# Antibody swaps against an Aeromonas S24 family peptidase

The antibody Fv covers a mixed surface on an S24 family peptidase from Aeromonas: an acidic helix end and loop, a short turn carrying an aspartate, and strands presenting an arginine, a tyrosine and aliphatic side chains. All structures and binding effects here are computed predictions, not laboratory measurements.

Target: MTYQSDEFTTIPAYQVEASAGHGSQITDEAMAEQMAFRTDWLRREGFDPAKMAVIRAKGDSMEPTINDGDVILVRLKNGEAPRDGLYVLRLDGGLFVKRLQFDLGGVRIISDNPLYKSRDLSKAELAELDLVGRVVWAGKKF

Starting design: VH: QVQLQESGPGLVAPSQSLSITCTVSGFSLTLNDVNWVRQPPGKGLEWLGMISQSGRTSYNSALKSRLSISKDNSKSQVFLKMNSLHTDDTARYYCARIKFGGLAYWGQGTTVTVSS VL: DIVLTQSPASLSASVGETVTITCRASGNVGIELAWYQQKQGKSPQLLVYYVPLLLDGVPSRFSGSGSGTQYSLKINSLQPDDFGSYYCQHLYSGPYTFGGGTKLEIK

In silico complex, binder last:
């Protein structure tokens, strides 16, 4: 019997994995529909649970920042302009974690693993892309 | 001002091939995926396939042997070809752009009737 | 392929009622589920994406929910403008299949 209290708030957990473009491992895990976080922590961080999602990372393109199997907490898009940070993007029919780095000339879309190429876009080009949300937290398994 | 407009043949005989052109404006085909969807009269929506920003394609599994999607980025055009038409292929054909995790922008569609 | 099963196939309701349409997926589609409204003779229009997010201009009486394989679209305080057909679609992995549709008729 699962118990929830004012001390804990649950956020929907999705089994959809953000990938680096390599073949994804098929997961047989039971769907975890929610993950519990301390309510006071969510409140302190300014995380609205109704606008959040939990996603399991897949692949190595963001190593060492995000490793395969890491659980990432994503603030779903809310109309805010993007800024420097980690984002989930829809690219080429899939979801990917990338770093956005802005400068005077535009934005660079970066995989933190240096074996992967970056891509430069103008701000207008970035606005055409499908920005799923901003990565605000990650939990690592050791 | 995102726009998509389909142009097709209207009437086609069975066993022939269908070619439809989707002309887009207000967005770049090098940054956006385009999908094809059809709707037979009085029936639901059927996803046909897509071409990604990099040119990768994916097709409806039941129709894959008869479908081909290509594009010309410089002309802002996406092409749907379907071979070996049957009367069951009579439908309104749409092209649509993914944004916001869904098909956010649709053309008005073009009706194709397959009849002898 | 992931099959989406929508229910009910048709539904009649009065203005002011609350209705719920369901979409069951044969496999996990995560956050990549969208809902469309189609008025007769018109192109479909995206209403809801990434499960709960409303496209700009969609009234707040629409709400999406669900995870894993079970998803719902709820319409509170049904208005005359809400009649038409509704479809779910997943974009988790190709093929990006649609549900069979739900025809909503206002009494």
């Amino acid at each position: 019997m699962t118990y929830q209290s004012d001390e804990f708030t649950t956020i929907p957990a999705y089994q959809v994995e953000a990938s680096a473009g390599h073949g994804s491992q098929i997961t047989d895990e039971a769907m975890a529909e929610q993950m519990a976080f301390r309510t006071d922590w969510l409140r302190r961080e300014g995380f609205d649970p109704a606008k959040m999602a939990v996603i399991r990372a897949k692949g190595d393109s963001m190593e060492p920042t995000i490793n395969d199997g890491d659980v990432i907490l994503v603030r779903l898009k809310n109309g805010e302009a993007p800024r420097d940070g980690l984002y989930v993007l829809r690219l080429d029919g899939g979801l990917f974690v990338k770093r956005l780095q802005f400068d005077l000339g535009g934005v660079r879309i970066i995989s933190d693993n240096p074996l992967y190429k970056s891509r430069d876009l103008s701000k207008a080009e970035l606005a055409e892309l499908d920005l799923v949300g901003r990565v605000v937290w990650a939990g690592k398994k050791f | 001002q995102v726009q998509l407009q389909e142009s097709g043949p209207g009437l086609v005989a069975p066993s022939q091939s269908l070619s439809i052109t989707c002309t887009v404006s207000g967005f770049s085909l090098t940054l956006n995926d385009v999908n094809w969807v059809r709707q037979p009269p009085g029936k639901g929506l059927e996803w046909l396939g897509m071409i990604s920003q990099s040119g990768r394609t994916s097709y409806n599994s039941a129709l894959k042997s008869r479908l081909s999607i290509s594009k010309d980025n410089s002309k802002s055009q996406v092409f749907l070809k379907m071979n070996s038409l049957h009367t069951d292929d009579t439908a309104r054909y749409y092209c649509a752009r993914i944004k916001f995790g869904g098909l956010a922008y649709w053309g008005q569609g073009t009706t194709v009737t397959v009849s002898s | 392929d992931i099959v989406l099963t929508q229910s009910p196939a048709s539904l009649s309701a009065s203005v002011g009622e609350t209705v719920t349409i369901t979409c069951r997926a044969s496999g996990n589609v995560g956050i990549e589920l969208a809902w469309y409204q189609q008025k007769q003779g018109k192109s479909p229009q995206l209403l809801v994406y990434y499960v709960p997010l409303l496209l700009d201009g969609v009234p707040s009486r629409f709400s999406g929910s669900g995870s894993g394989t079970q998803y719902s679209l709820k319409i509170n305080s049904l208005q005359p403008d809400d009649f038409g057909s509704y479809y779910c679609q997943h974009l988790y992995s190709g093929p990006y299949t649609f549900g069979g549709g739900t025809k909503l008729e206002i009494k």

Numbering is sequential along each chain, with no antibody scheme applied. At the start, the heavy-chain loops engage target D92, G93 and the stretch from E125 to D130. The light-chain loops meet target Y14, L95 and V132, and light-chain E32 forms a salt bridge with target R90.

## Step 1: heavy-chain D33F + R97K

Predicted affinity falls sharply from the start. Heavy-chain D33 hydrogen-bonds to the backbone of target G93, despite sitting near the like-charged D92, and heavy-chain R97 bonds to the backbone of target E128. The variant cannot be placed reliably. Phenylalanine may crowd the turn, or lysine may lack arginine's reach.

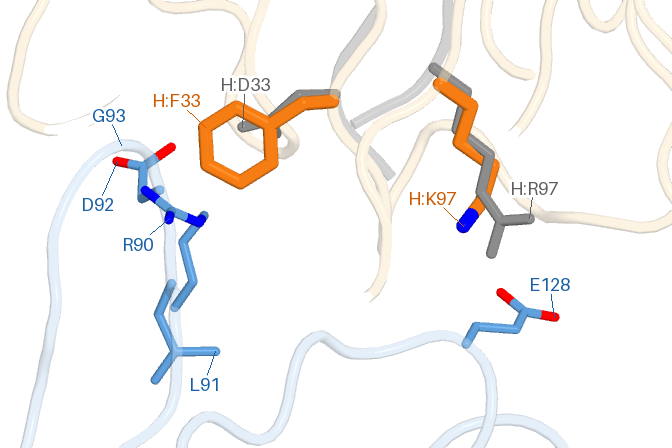
Heavy-chain D33F + R97K near target D92, G93 and E128, with old side chains gray, new ones orange and target residues blue. Throughout, dashed lines are the polar contacts of just the one model drawn; the text counts only contacts that most of the models share.

## Step 2: heavy-chain G101A + light-chain N28G

This pair ranks level with the start and is not kept. Heavy-chain A101 retains glycine's backbone hydrogen bond to target D130, so a methyl group appears to fit. Light-chain G28 gives up asparagine's contact with target M31. Gains elsewhere, including a salt bridge between heavy-chain D33 and target R90, may compensate.

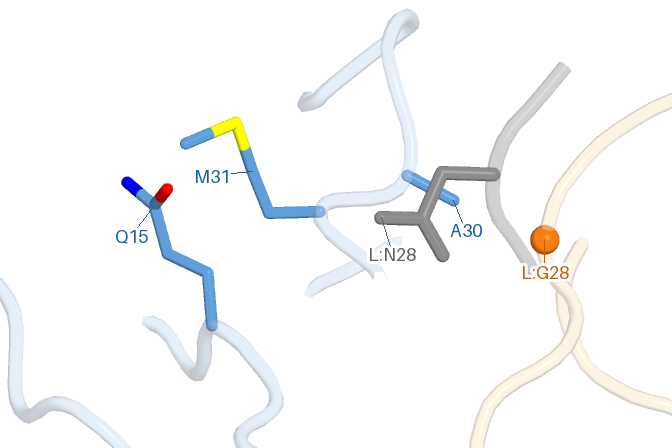
Light-chain N28G beside target Q15, A30 and M31.

## Step 3: heavy-chain D33S + light-chain G30F

The variant underperforms badly in silico, with no dependable binding pose. Serine removes the charge near target D92 but may be too short to reach G93. Light-chain G30 only grazes target Y14, and a ring there may distort the binder's loop.

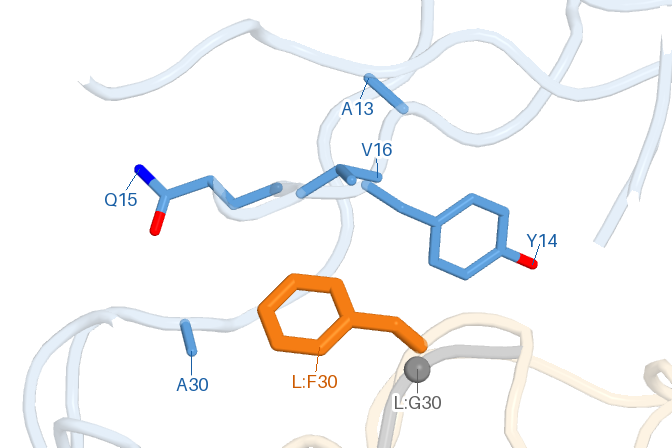
Light-chain G30F near target Y14, Q15 and V16.

## Step 4: light-chain G30T + L53P

These swaps rank lower than the start. Both turn marginal contacts into packing, threonine against target Y14 and proline against target L76, so the contacts do not explain the decline. Both also restrict the backbone, which could strain their loops.

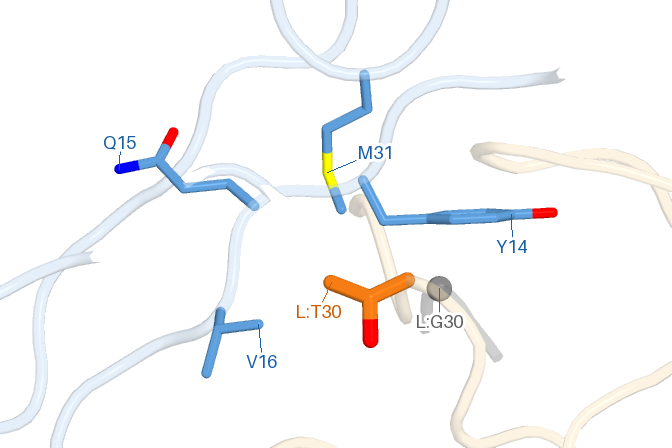
Light-chain G30T with target Y14, Q15, V16 and M31.

## Step 5: heavy-chain R56L + light-chain G30Q + Y50N + L91W

By the model, this design is far less likely to bind, and its placement is uncertain. Light-chain Y50 has the most to lose: it hydrogen-bonds to target D130 and rests against V132, a span asparagine probably cannot cover. The other original residues only brush target D92, Y14 and R90, respectively, though their replacements could also contribute.

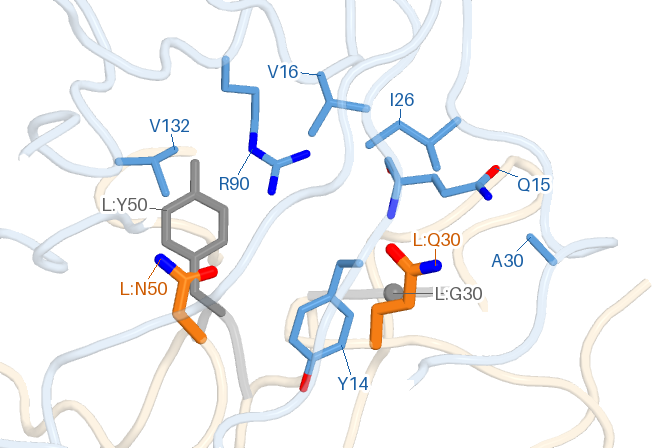
Light-chain G30Q + Y50N with target Y14, R90 and V132.

## Step 6: light-chain N28I + G30M + V51A + Y96L

The result is a poorer predicted binder than the start. Light-chain I28 and M30 gather around target Y14, while light-chain I31 loses its contact with that ring. Light-chain position 51 has no steady contact before or after. Leucine at 96 lacks tyrosine's hydroxyl and drops the hydrogen bond to the backbone of target G93. The new packing may not repay these losses.

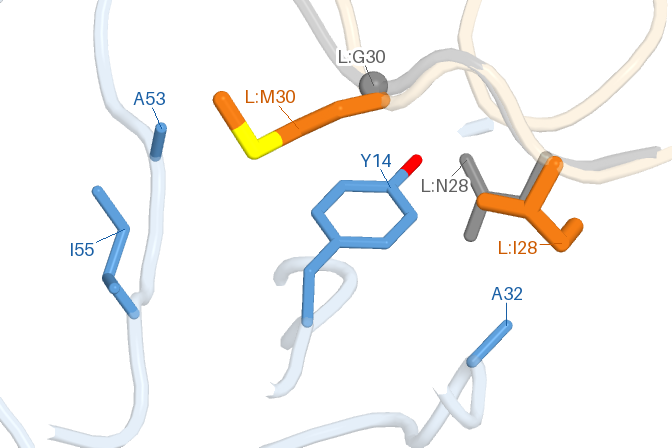
Light-chain N28I + G30M near target Y14 and I55, with the old binder laid onto the new pose.

## Step 7: heavy-chain L31D + light-chain G30W

Predicted affinity drops steeply, and no trustworthy pose emerges. Heavy-chain L31 lies against target E125 and L129, so aspartate would replace nonpolar packing with negative charge beside an acidic helix. Tryptophan's bulk near target Y14 is another possible cause.

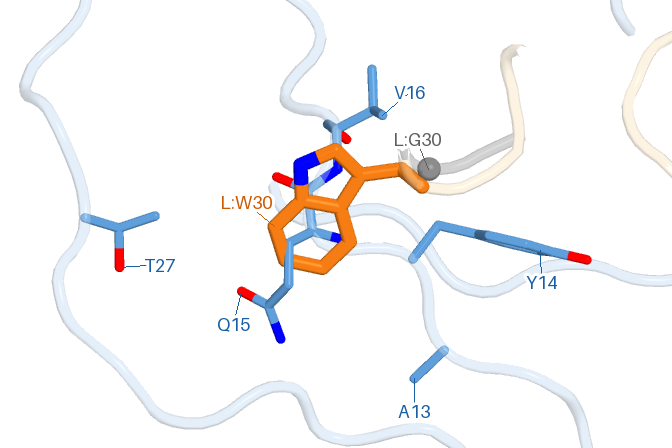
Light-chain G30W near target Y14, Q15 and V16, with the variant laid onto the earlier design's pose.

## Step 8: heavy-chain L31Q + light-chain L53Q

This variant ranks far below the start, which remains the best design so far. Its pose is unresolved. Both swaps make a leucine polar, one against target E125 and L129, the other at the fringe of target L76. Together with step 7, this suggests that heavy-chain position 31 prefers a nonpolar side chain, though neither step isolates it.

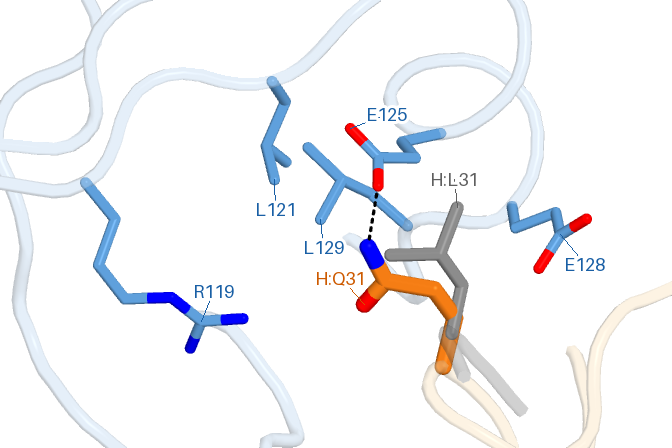
Heavy-chain L31Q among target L121, E125, E128 and L129.

## Step 9: light-chain P52K + Y92Q

Predicted affinity rises, and both swaps are carried forward in the new best design so far. Neither original residue has a steady target contact. Light-chain K52 now hydrogen-bonds to the backbone of target P49 and M52, a role that suits a long side chain tipped with a donor. Light-chain Q92 merely skims target Q15 to E17 and G93.

Elsewhere, heavy-chain D33 and I98 engage target R90, and heavy-chain K99 reaches the backbone of target L129, while light-chain N28 leaves target M31. The new lysine looks the likelier contributor, but the swaps are not tested separately.

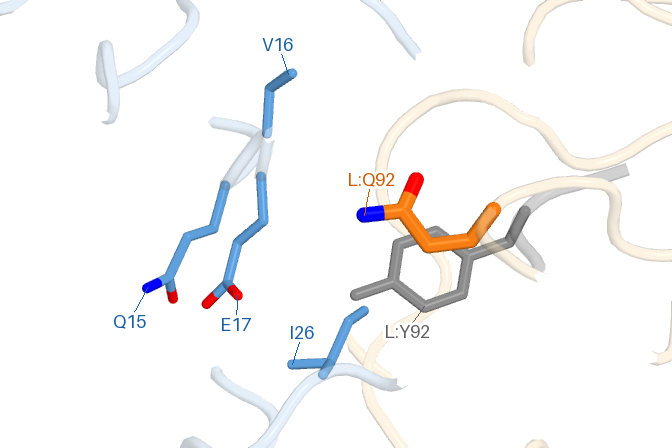
Light-chain Y92Q beside target Q15, V16, E17 and I26.

## Step 10: heavy-chain D33Q + Q53L + K99Q + light-chain Q92Y

Against the step 9 design, this is a much poorer predicted binder. Heavy-chain Q33 loses the salt bridge to target R90. Where heavy-chain K99 bonds to the backbone of target A127, E128 and L129, glutamine holds only E128. Heavy-chain position 53 still leans on target D92, and the restored light-chain tyrosine meets target E17 and I26, apparently too little to offset the lost polar contacts.

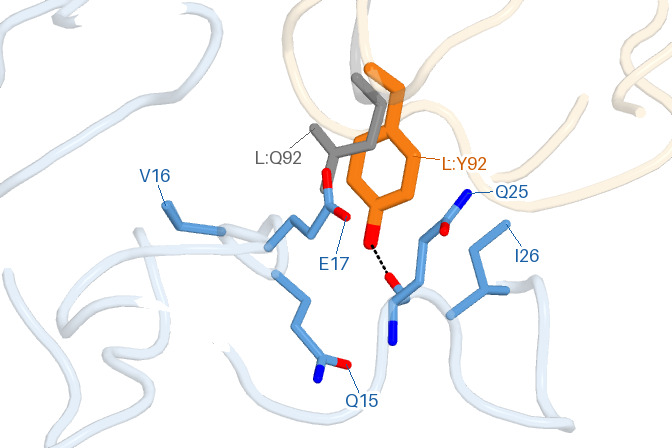
Light-chain Q92Y near target E17, Q25 and I26.

## Step 11: heavy-chain K99F + light-chain I31L

Predicted affinity is essentially unchanged, so the step 9 design stays. Phenylalanine trades lysine's hydrogen bonds for packing along target E128, L129 and D130, while light-chain L31 preserves the contacts with target Y14 and L76. Packing may therefore substitute for hydrogen bonding at heavy-chain position 99. The salt bridge from heavy-chain D33 to target R90 also disappears, hinting that it is dispensable.

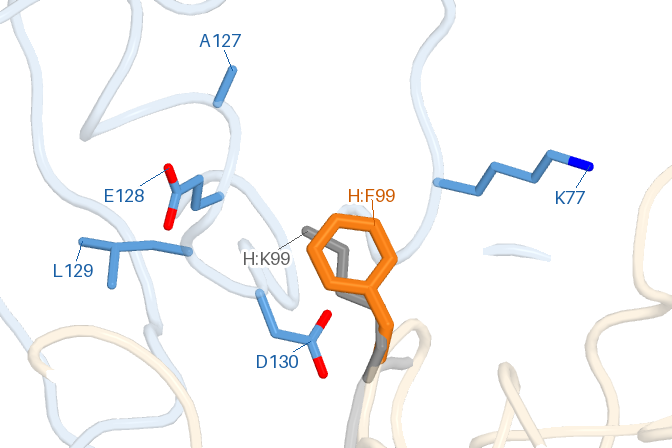
Heavy-chain K99F alongside target K77 and A127 to D130.

## Step 12: heavy-chain D33I + S52T + Q53E + light-chain Y49V

This combination outperforms the step 9 design in silico and becomes the best design so far. Isoleucine gives up the salt bridge to target R90 and makes only faint contact, but removes a negative charge beside target D92. Threonine keeps serine's hydrogen bond to that aspartate and adds packing. Glutamate replaces glutamine's packing with a hydrogen bond to the backbone of target D92, though it brings its own like charge close.

Light-chain position 49, in the framework, has no steady target contact either way. A better fit around the turn plausibly explains the gain, but no single swap can claim it.

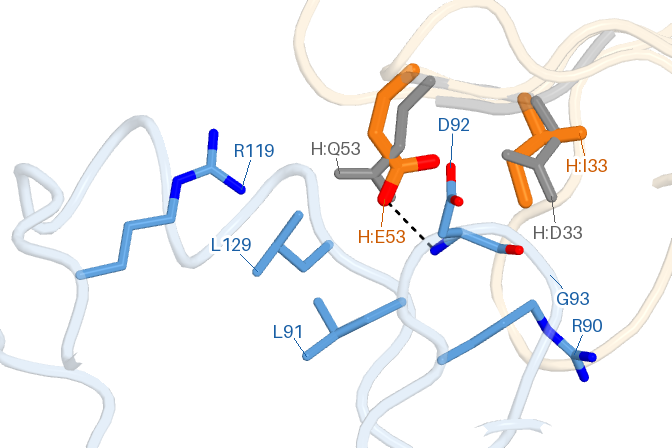
Heavy-chain Q53E + D33I around target R90, D92 and G93.

## Step 13: heavy-chain N32K + F100L

The pair ranks far lower than the step 12 design. Heavy-chain N32 hydrogen-bonds to target E128, and lysine brings salt bridges to both E128 and D130. However, heavy-chain L31, R97 and K99 lose contacts with target L129, E128 and A127, respectively. Heavy-chain L100 stays against target K77, but its backbone hydrogen bond moves from target D130 to R90. The attractive charge pairing seems not to make up for a disrupted network.

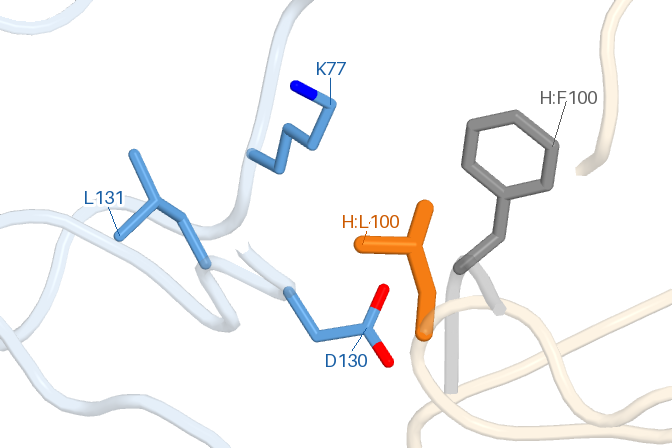
Heavy-chain F100L with target K77, D130 and L131.

## Step 14: heavy-chain R97G + G101R

Binding becomes much less likely by the model, which finds no convincing pose. Glycine cannot supply arginine's side-chain hydrogen bond to the backbone of target E128. At heavy-chain position 101, where the backbone bonds to target D130, arginine may be too large despite its complementary charge.

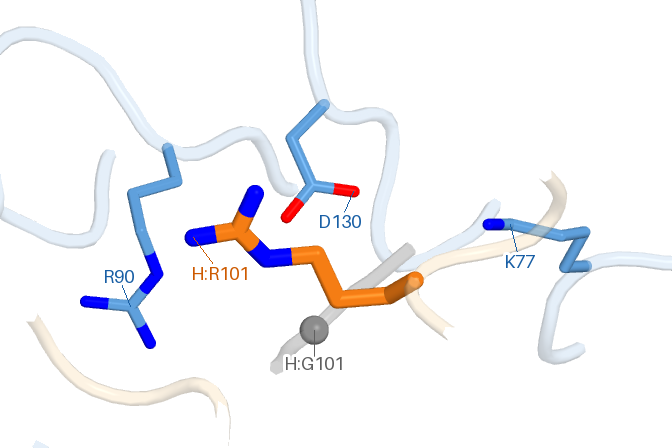
Heavy-chain G101R near target K77, R90 and D130.

## Step 15: heavy-chain F27I + E53M + I98F + light-chain S93D

Predicted affinity falls relative to the step 12 design. Methionine removes the like charge near target D92, bonds to it through its own backbone and reaches target L129. Heavy-chain F98 settles against target R90 and D130, while heavy-chain I27 and light-chain D93 make only glancing contacts. Meanwhile, light-chain I31, E32 and V51 lose packing with target L76, L95 and Y14, respectively. The heavy-chain gains may come at the expense of light-chain fit.

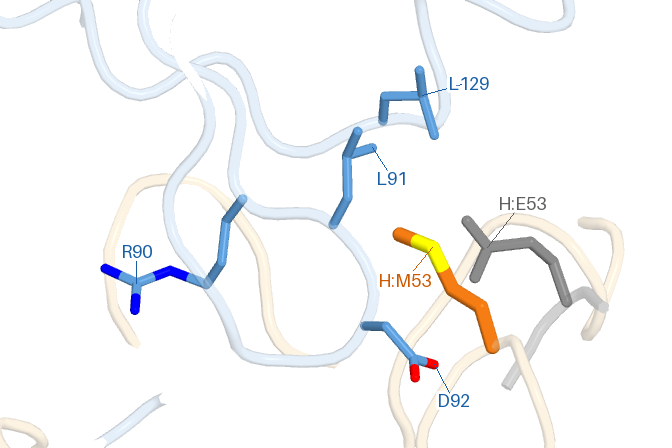
Heavy-chain E53M beside target R90, L91, D92 and L129.

## The resulting design

The step 12 design is the overall best, carrying heavy-chain D33I + S52T + Q53E and light-chain Y49V + P52K + Y92Q. It ranks far higher than the start, with moderate confidence in its predicted interface.

Final design: VH: QVQLQESGPGLVAPSQSLSITCTVSGFSLTLNIVNWVRQPPGKGLEWLGMITESGRTSYNSALKSRLSISKDNSKSQVFLKMNSLHTDDTARYYCARIKFGGLAYWGQGTTVTVSS VL: DIVLTQSPASLSASVGETVTITCRASGNVGIELAWYQQKQGKSPQLLVVYVKLLLDGVPSRFSGSGSGTQYSLKINSLQPDDFGSYYCQHLQSGPYTFGGGTKLEIK

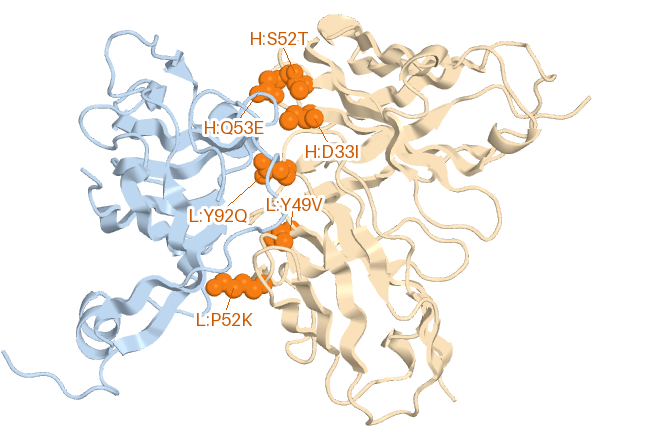
The whole final complex, with the target pale blue, the binder pale orange and side chains that differ from the start as orange spheres.

## What this target wants from a binder

Along target E125 to D130, the predictions favor nonpolar heavy-chain L31 beside a hydrogen-bond network, supplied by the side chains of heavy-chain N32, R97 and K99 and the backbones of S28, F100 and G101. Phenylalanine at 99 and alanine at 101 appear tolerated.

Around target D92, they favor heavy-chain T52, E53 and S54 as hydrogen-bond partners, R56 as a counter-charge, and aliphatic I33 nearby.

On the light-chain side, they favor acidic E32 against target R90, hydrophobic I31, Y50, V51 and L53 over target Y14, L76 and V132, and long donors, light-chain K52 and Y96, reaching the target backbone.

The predictions argue against polar heavy-chain residues at 31, replacing R97, bulk at 101, and replacing light-chain G30, although each appears only alongside other swaps. Above all, they disfavor adding packing or salt bridges at the cost of existing contacts.